The target is a cupin domain-containing protein from an unclassified Cyanobium, possibly just one domain of it.

Target sequence: MLVLVAYGAPGLSHPQPAVVPPQEQLNHGQQVTVTKGVLAVKRLGGQPLGPDFPTLRGRELRLRELTIAPGGSIALHRHDQRPGVAYVLEGTMTERRGPGFVPQVIHTGEAAFEGSGVSHWWRNEGTTPARALVVDIVPLETP

Starting nanobody, numbered sequentially along the chain: DVQLQASGGGSVQAGGSLRLSCVASQNLLLLDEMGWYRQVPGSQRERVALIEDGVTFYAGSVEGRFTISRDNAKNSIYLQMNNLKPEDSAVYYCRAEQNGFYWGQGTQVTVSS

Modelled complex:
Amino acid sequence: MLVLVAYGAPGLSHPQPAVVPPQEQLNHGQQVTVTKGVLAVKRLGGQPLGPDFPTLRGRELRLRELTIAPGGSIALHRHDQRPGVAYVLEGTMTERRGPGFVPQVIHTGEAAFEGSGVSHWWRNEGTTPARALVVDIVPLETP
Amino acid sequence: DVQLQASGGGSVQAGGSLRLSCVASQNLLLLDEMGWYRQVPGSQRERVALIEDGVTFYAGSVEGRFTISRDNAKNSIYLQMNNLKPEDSAVYYCRAEQNGFYWGQGTQVTVSS
Repeated sequence: MLVLVAYGAPGLSHPQPAVVPPQEQLNHGQQVTVTKGVLAVKRLGGQPLGPDFPTLRGRELRLRELTIAPGGSIALHRHDQRPGVAYVLEGTMTERRGPGFVPQVIHTGEAAFEGSGVSHWWRNEGTTPARALVVDIVPLETP
Repeated sequence: DVQLQASGGGSVQAGGSLRLSCVASQNLLLLDEMGWYRQVPGSQRERVALIEDGVTFYAGSVEGRFTISRDNAKNSIYLQMNNLKPEDSAVYYCRAEQNGFYWGQGTQVTVSS
């Protein structure tokens, strides 16, 4: 799972309100396009990769922890250059991955892996907050 | 390739507001990242605000004053800049990520004392 909930460095962003948004109508292949219900995003660290792996210059291995309210969602997005994995620490998250967008529940202790070309969105369809670790390889902002 | 066109810069006095716009040539849902950067002459571009897979974050120097948003129907992102300070003066650029990085042309923001 690549749950890109936007916290940068401390003090750079605000968490989304805890209010659970109205359920979008998803029949006929419509996908969620609005991110809501993100309670927290914590950047736990990152490792620049260029020093050890010259072909990965300009990239870092990043670790974040995300907390998603019941009914919260991460809008449809695509991974072309950002491989990653999401590991659910607590609760559940439902992933809908293209092209079919079939729901798949990712339980506590399970992971979703993301390669190039993955398009997906997520919702916490449970009744308690979900927590996940997200590890990804992302661009450093300055080379 | 993604083409980006930024607009909305201008001159204001300290304490004023401006809203920047950036129109993308592609559906915003197909982009890994979108955001605003700024550059003062003689310095590197600095990150101001990003939407990373639908979620936002901000540089500490603009937190609480600037808001990034998007309108998927118009393929546009915005930067609402409130309580502007002279140190916010810069050329502002939008950037998108899709199998590489693409930059818009800059729009000048000038904040006078």

All structures and outcomes here are computed predictions, and none has been tested experimentally.

## Mutant 1: G54Y, E97W

Against the starting nanobody, the first reference, G54Y with E97W was a predicted loss. Binder G54 in CDR2 had grazed target T35, and E97 in CDR3 had formed a salt bridge with target R82. Tryptophan cannot supply that charge, but with no reliable pose, the cause stayed unclear.

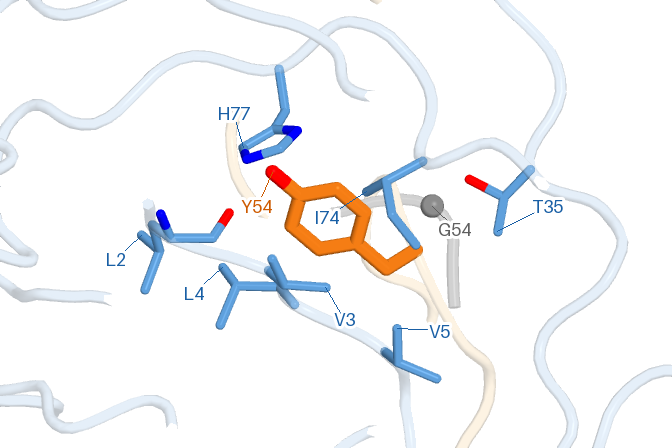
G54Y laid onto the reference pose near target T35, I74 and H77, with the old residue gray, the new orange and the target blue. Each close-up shows one of several predicted models, with close polar atoms joined by dashes; a bond that most other predictions lack is treated as absent in the text.

## Mutant 2: L29N, G54N

According to the model, L29N with G54N decreased binding. Binder L29 in CDR1 had rested against target L76, a hydrophobic pairing that asparagine would suit poorly. Again, no trustworthy pose emerged.

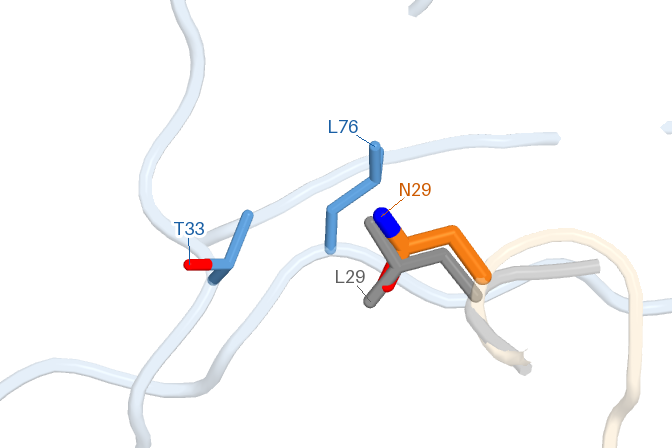
L29N laid onto the reference pose beside target T33 and L76.

## Mutant 3: L28I, E33S, V55I

The L28I, E33S and V55I mutant was predicted to bind far more tightly and became the reference. In a shifted pose, binder I55 reached target L66, where valine had made no lasting contact. In CDR1, S33 only brushed target R82, giving up glutamate's salt bridge, and position 28 stayed out of contact. Binder L30 and E97 also gained packing on target R78 and P139, respectively. Extra hydrophobic contact may have helped, though no mutation could be credited alone.

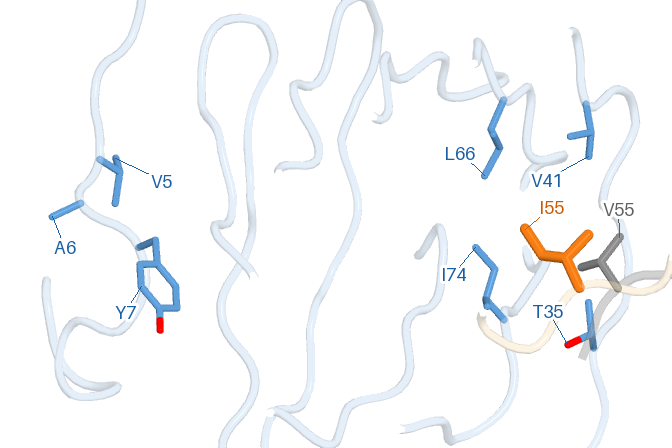
V55I among target V41, L66 and I74.

## Mutant 4: D53Q

The predicted outcome for D53Q was a wash, so the reference stayed. Binder D53 in CDR2 had formed salt bridges with target R62 and R64, while sitting near negatively charged D136. Glutamine kept the packing on target H77 and made a backbone hydrogen bond to target T35. That bond and reduced repulsion may have offset the lost bridges.

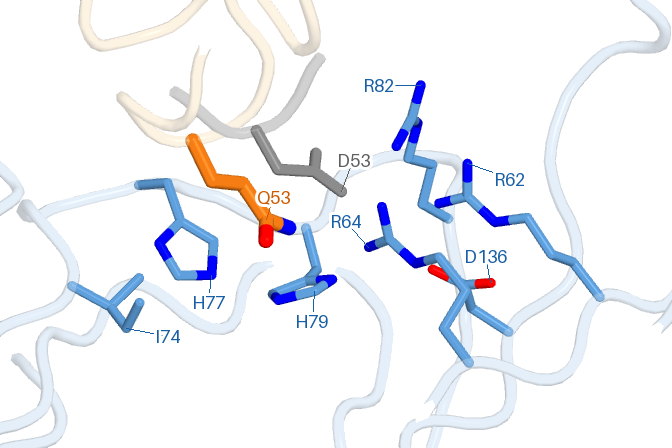
D53Q near target R62, R64, H77 and D136.

## Mutant 5: E97N, F101L

In the model, E97N with F101L sharply decreased binding. Binder N97 still touched target P139 but lost the bridge to R82, while residue 101 traded target P139 for T142. The pose shifted, and binder D32 lost its hydrogen bonds to the backbone of target D80 and Q81. Either mutation could have been responsible.

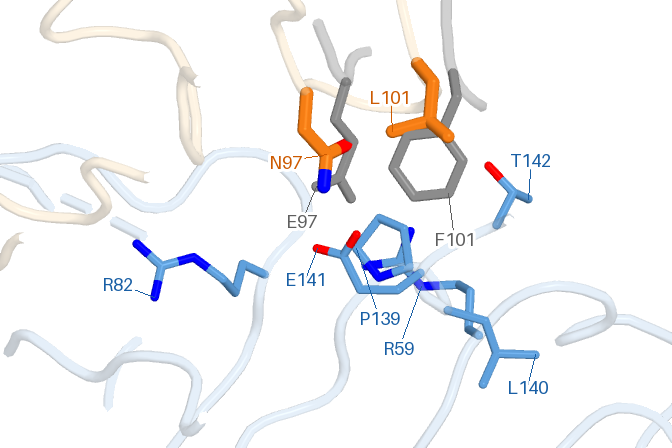
E97N and F101L near target R82, P139 and T142.

## Mutant 6: S33E, G100K

The S33E and G100K mutant was predicted to bind less tightly than the reference. The restored binder glutamate found no steady partner, and K100 in CDR3 merely skimmed target P139. Framework Y37 lost its hydrogen bond to target E141, so the new charges apparently earned little in return.

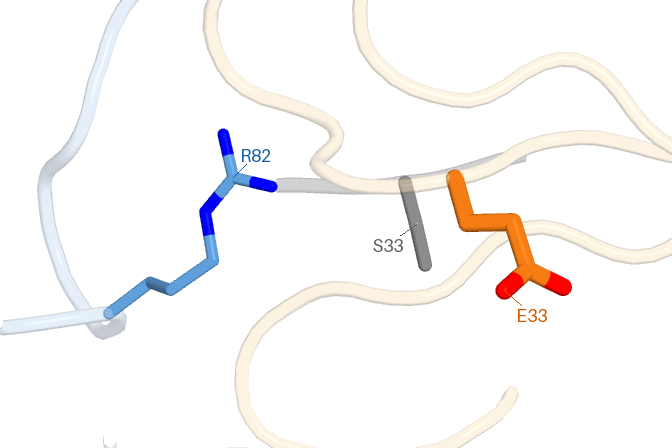
S33E beside target R82.

## Mutant 7: L30H, F57L

L30H with F57L was a predicted gain, and both were carried forward. Binder H30 lay against target R78, as leucine had, while position 57 in CDR2 had no steady contact before or after. Histidine can stack on arginine, but the contacts did not explain the improvement.

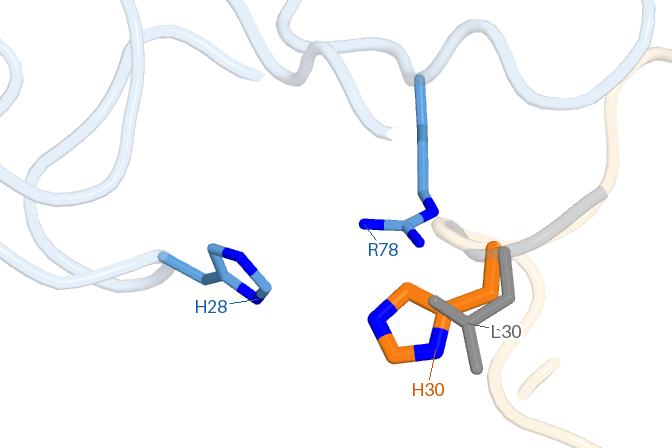
L30H near target H28 and R78.

## Mutant 8: E97D

According to the model, E97D greatly weakened binding. Aspartate kept the salt bridge to target R82 but lost the packing on P139, and binder D32 stopped packing on target D80. Charge alone seemed insufficient: glutamate's extra carbon probably let it serve both R82 and P139.

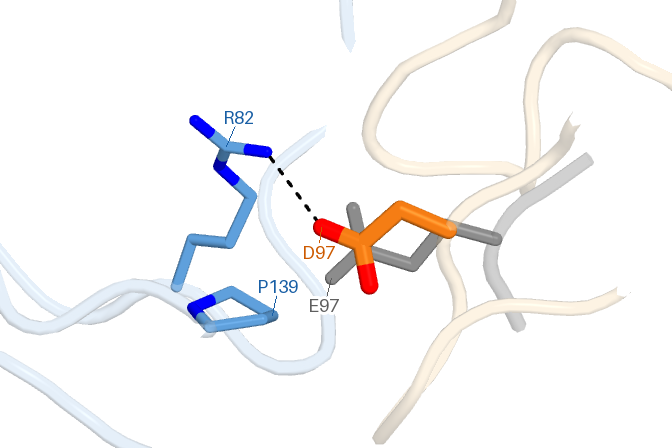
E97D with target R82 and P139.

## Mutant 9: S33E, Q98L, G100R

The S33E, Q98L and G100R mutant was expected to bind far less tightly. Binder E33 sat near target E141, a potentially repulsive pairing. In CDR3, L98 only grazed target Q81, and R100 found no partner. The pose also moved, taking binder D53 off target H77.

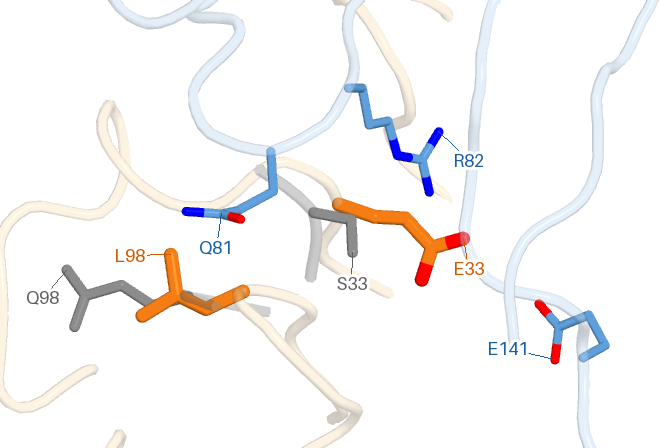
S33E and Q98L near target Q81, R82 and E141.

## Mutant 10: H30S, E97A

H30S with E97A came out as a predicted loss. The smaller binder side chains kept only faint contact, S30 with target R78 and D80, and A97 with target P139. Binder D32 took over the bridge to target R82 but lost its backbone hydrogen bond to target D80, apparently a poor exchange.

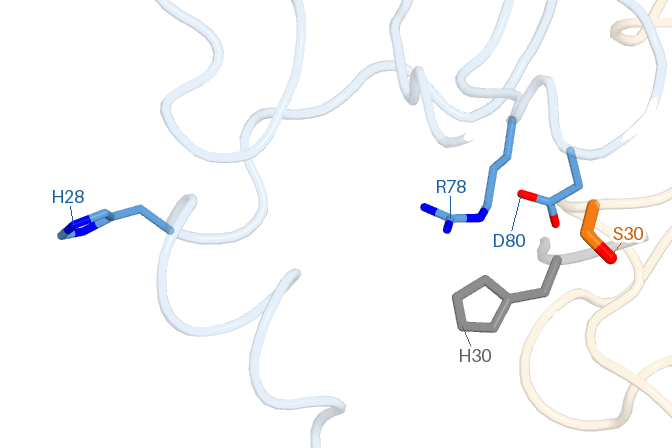
H30S near target H28, R78 and D80.

## Mutant 11: S33E, I55V

The model had S33E with I55V strongly decreasing binding. In the reference, binder I55 had covered target V41, L66 and I74, and the shorter valine lost L66. Binder E33 lay against target R82 but again approached E141. Reversing these mutations from mutant 3 suggested that at least one had mattered.

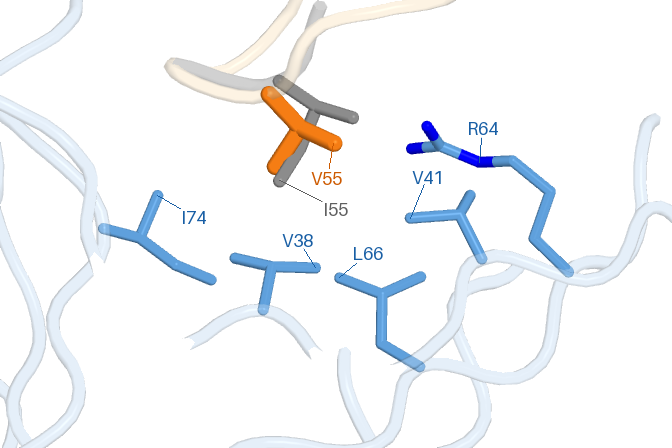
I55V facing target V41, L66 and I74.

## Mutant 12: S33G, R95W

The S33G and R95W mutant was predicted to bind much more weakly. Binder R95 in CDR3 had formed a salt bridge with target E141, which tryptophan cannot replace, and glycine may have loosened CDR1. Without a dependable pose, both explanations remained guesses.

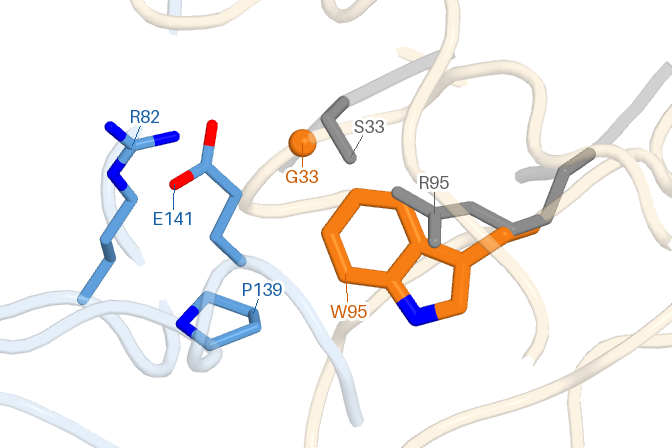
R95W and S33G near target R82, P139 and E141.

## Mutant 13: L29Q

The computed outcome for L29Q was a loss. The binder's new glutamine left target L76 and only brushed R78. As the pose shifted, framework R70 lost its hydrogen bond to the target L76 backbone, and binder D53 came off target H77. Together with L29N, this suggested that the spot preferred a hydrophobic partner.

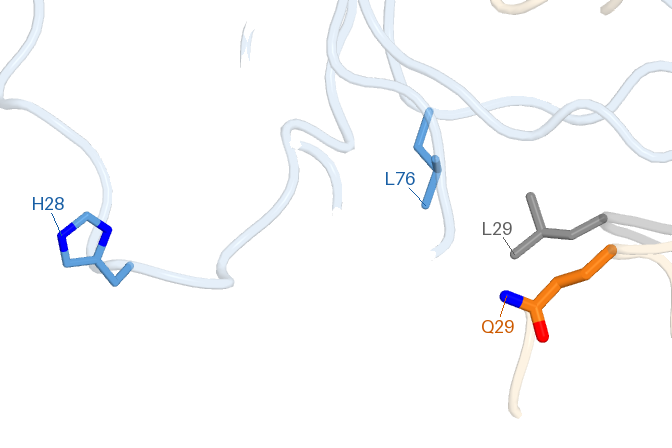
L29Q near target H28 and L76.

## Mutant 14: H30S, M34I

According to the model, H30S with M34I left binding about unchanged, and neither was kept. Binder S30 made only light contact with target R78 and D80, and position 34 stayed off the target. Binder I55 and R70 also lost their respective contacts with target L66 and L76. The contacts did not explain this tolerance, but histidine looked dispensable here.

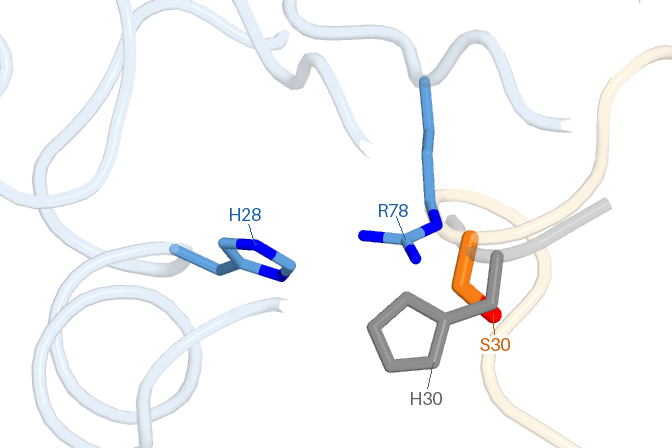
H30S beside target H28 and R78.

## Mutant 15: T56P

The T56P mutant was predicted to bind more tightly and became the reference. Binder T56 in CDR2 had made no steady contact, whereas proline settled against target T35. That packing, perhaps with a stiffer loop, seemed to outweigh binder D53 leaving target H79 and binder I55 leaving target V41.

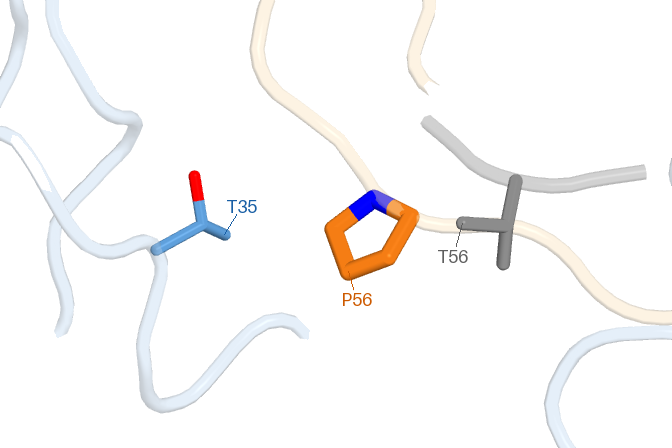
T56P beside target T35.

## Mutant 16: L57F, Q98L

L57F with Q98L was a predicted loss against the reference. Binder L57 by now rested on target V41, and phenylalanine did the same, while binder L98 just skimmed target Q81. These small contact changes offered no clear explanation.

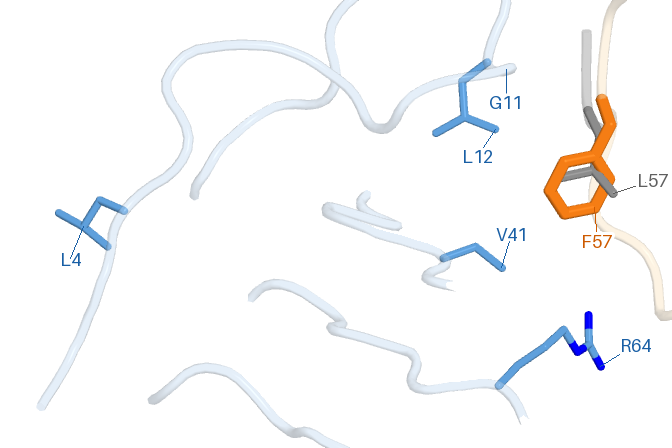
L57F near target L4, L12 and V41.

## Mutant 17: H30S, S33E, L57F

In the model, H30S, S33E and L57F together greatly reduced binding. Binder S30 loosened contact with target R78, and binder F57 stayed on target V41. Binder E33 formed a salt bridge with target R82 but sat near E141, while binder D32 lost packing on target D80 and Q81. Every mutant restoring E33 had fared worse, though each carried other mutations too.

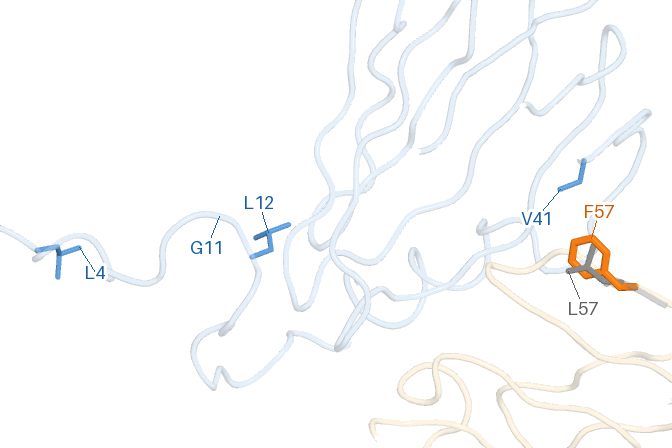
L57F with target L4, G11, L12 and V41.

## Mutant 18: D53L

The D53L mutant was expected to bind less tightly than the reference. In a different pose, the binder's leucine lay among target T35, V38, V41 and L66, abandoning aspartate's contacts with target R62, R64 and H77. Since glutamine had been tolerated, this position seemed to need polarity more than charge.

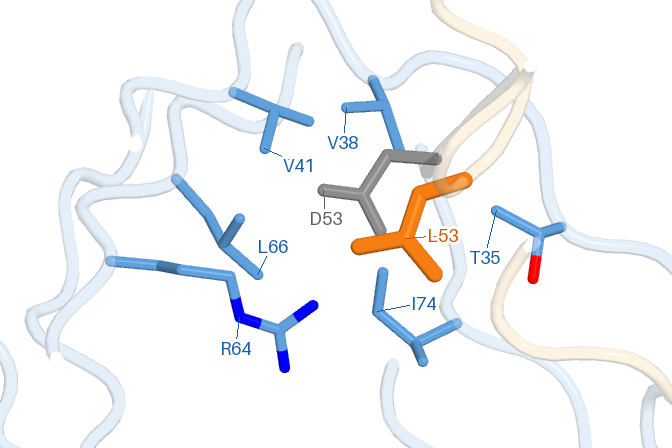
D53L near target T35, V38, V41 and L66, with the old binder laid onto the new pose.

## What the target wants

The best design was mutant 15, carrying L28I, L30H, E33S, V55I, T56P and F57L. It had a confidently modelled interface and was predicted to bind far better than the starting nanobody.

Final sequence: DVQLQASGGGSVQAGGSLRLSCVASQNILHLDSMGWYRQVPGSQRERVALIEDGIPLYAGSVEGRFTISRDNAKNSIYLQMNNLKPEDSAVYYCRAEQNGFYWGQGTQVTVSS

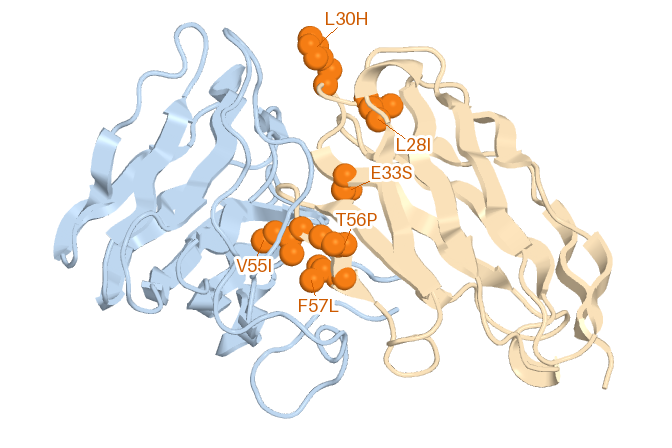
The final complex, with the target pale blue, the binder pale orange and the side chains that differ from the start as orange spheres.

The predictions favored charged partners for the target's arginines. Binder E97 bridged to target R82 while packing on P139, and even aspartate was a poor substitute. Binder E52, never varied, paired with target R62, R64 and R82, and neighboring position 53 suited aspartate or glutamine. Target E141 drew on binder R47, R95 and Y37, while binder D32 held the backbone of target D80 and Q81.

Around these polar contacts, the predictions favored modest hydrophobic side chains: binder L29 on target L76, P56 on target T35 and, less certainly, I55 on target I74 and L57 on target V41. Binder position 30, beside target R78, appeared more forgiving.

They argued against a polar residue at binder position 29, leucine at 53 and any tested replacement of E97. Serine also looked safer than glutamate at 33, where a possible salt bridge to target R82 came with the risk of repulsion from E141.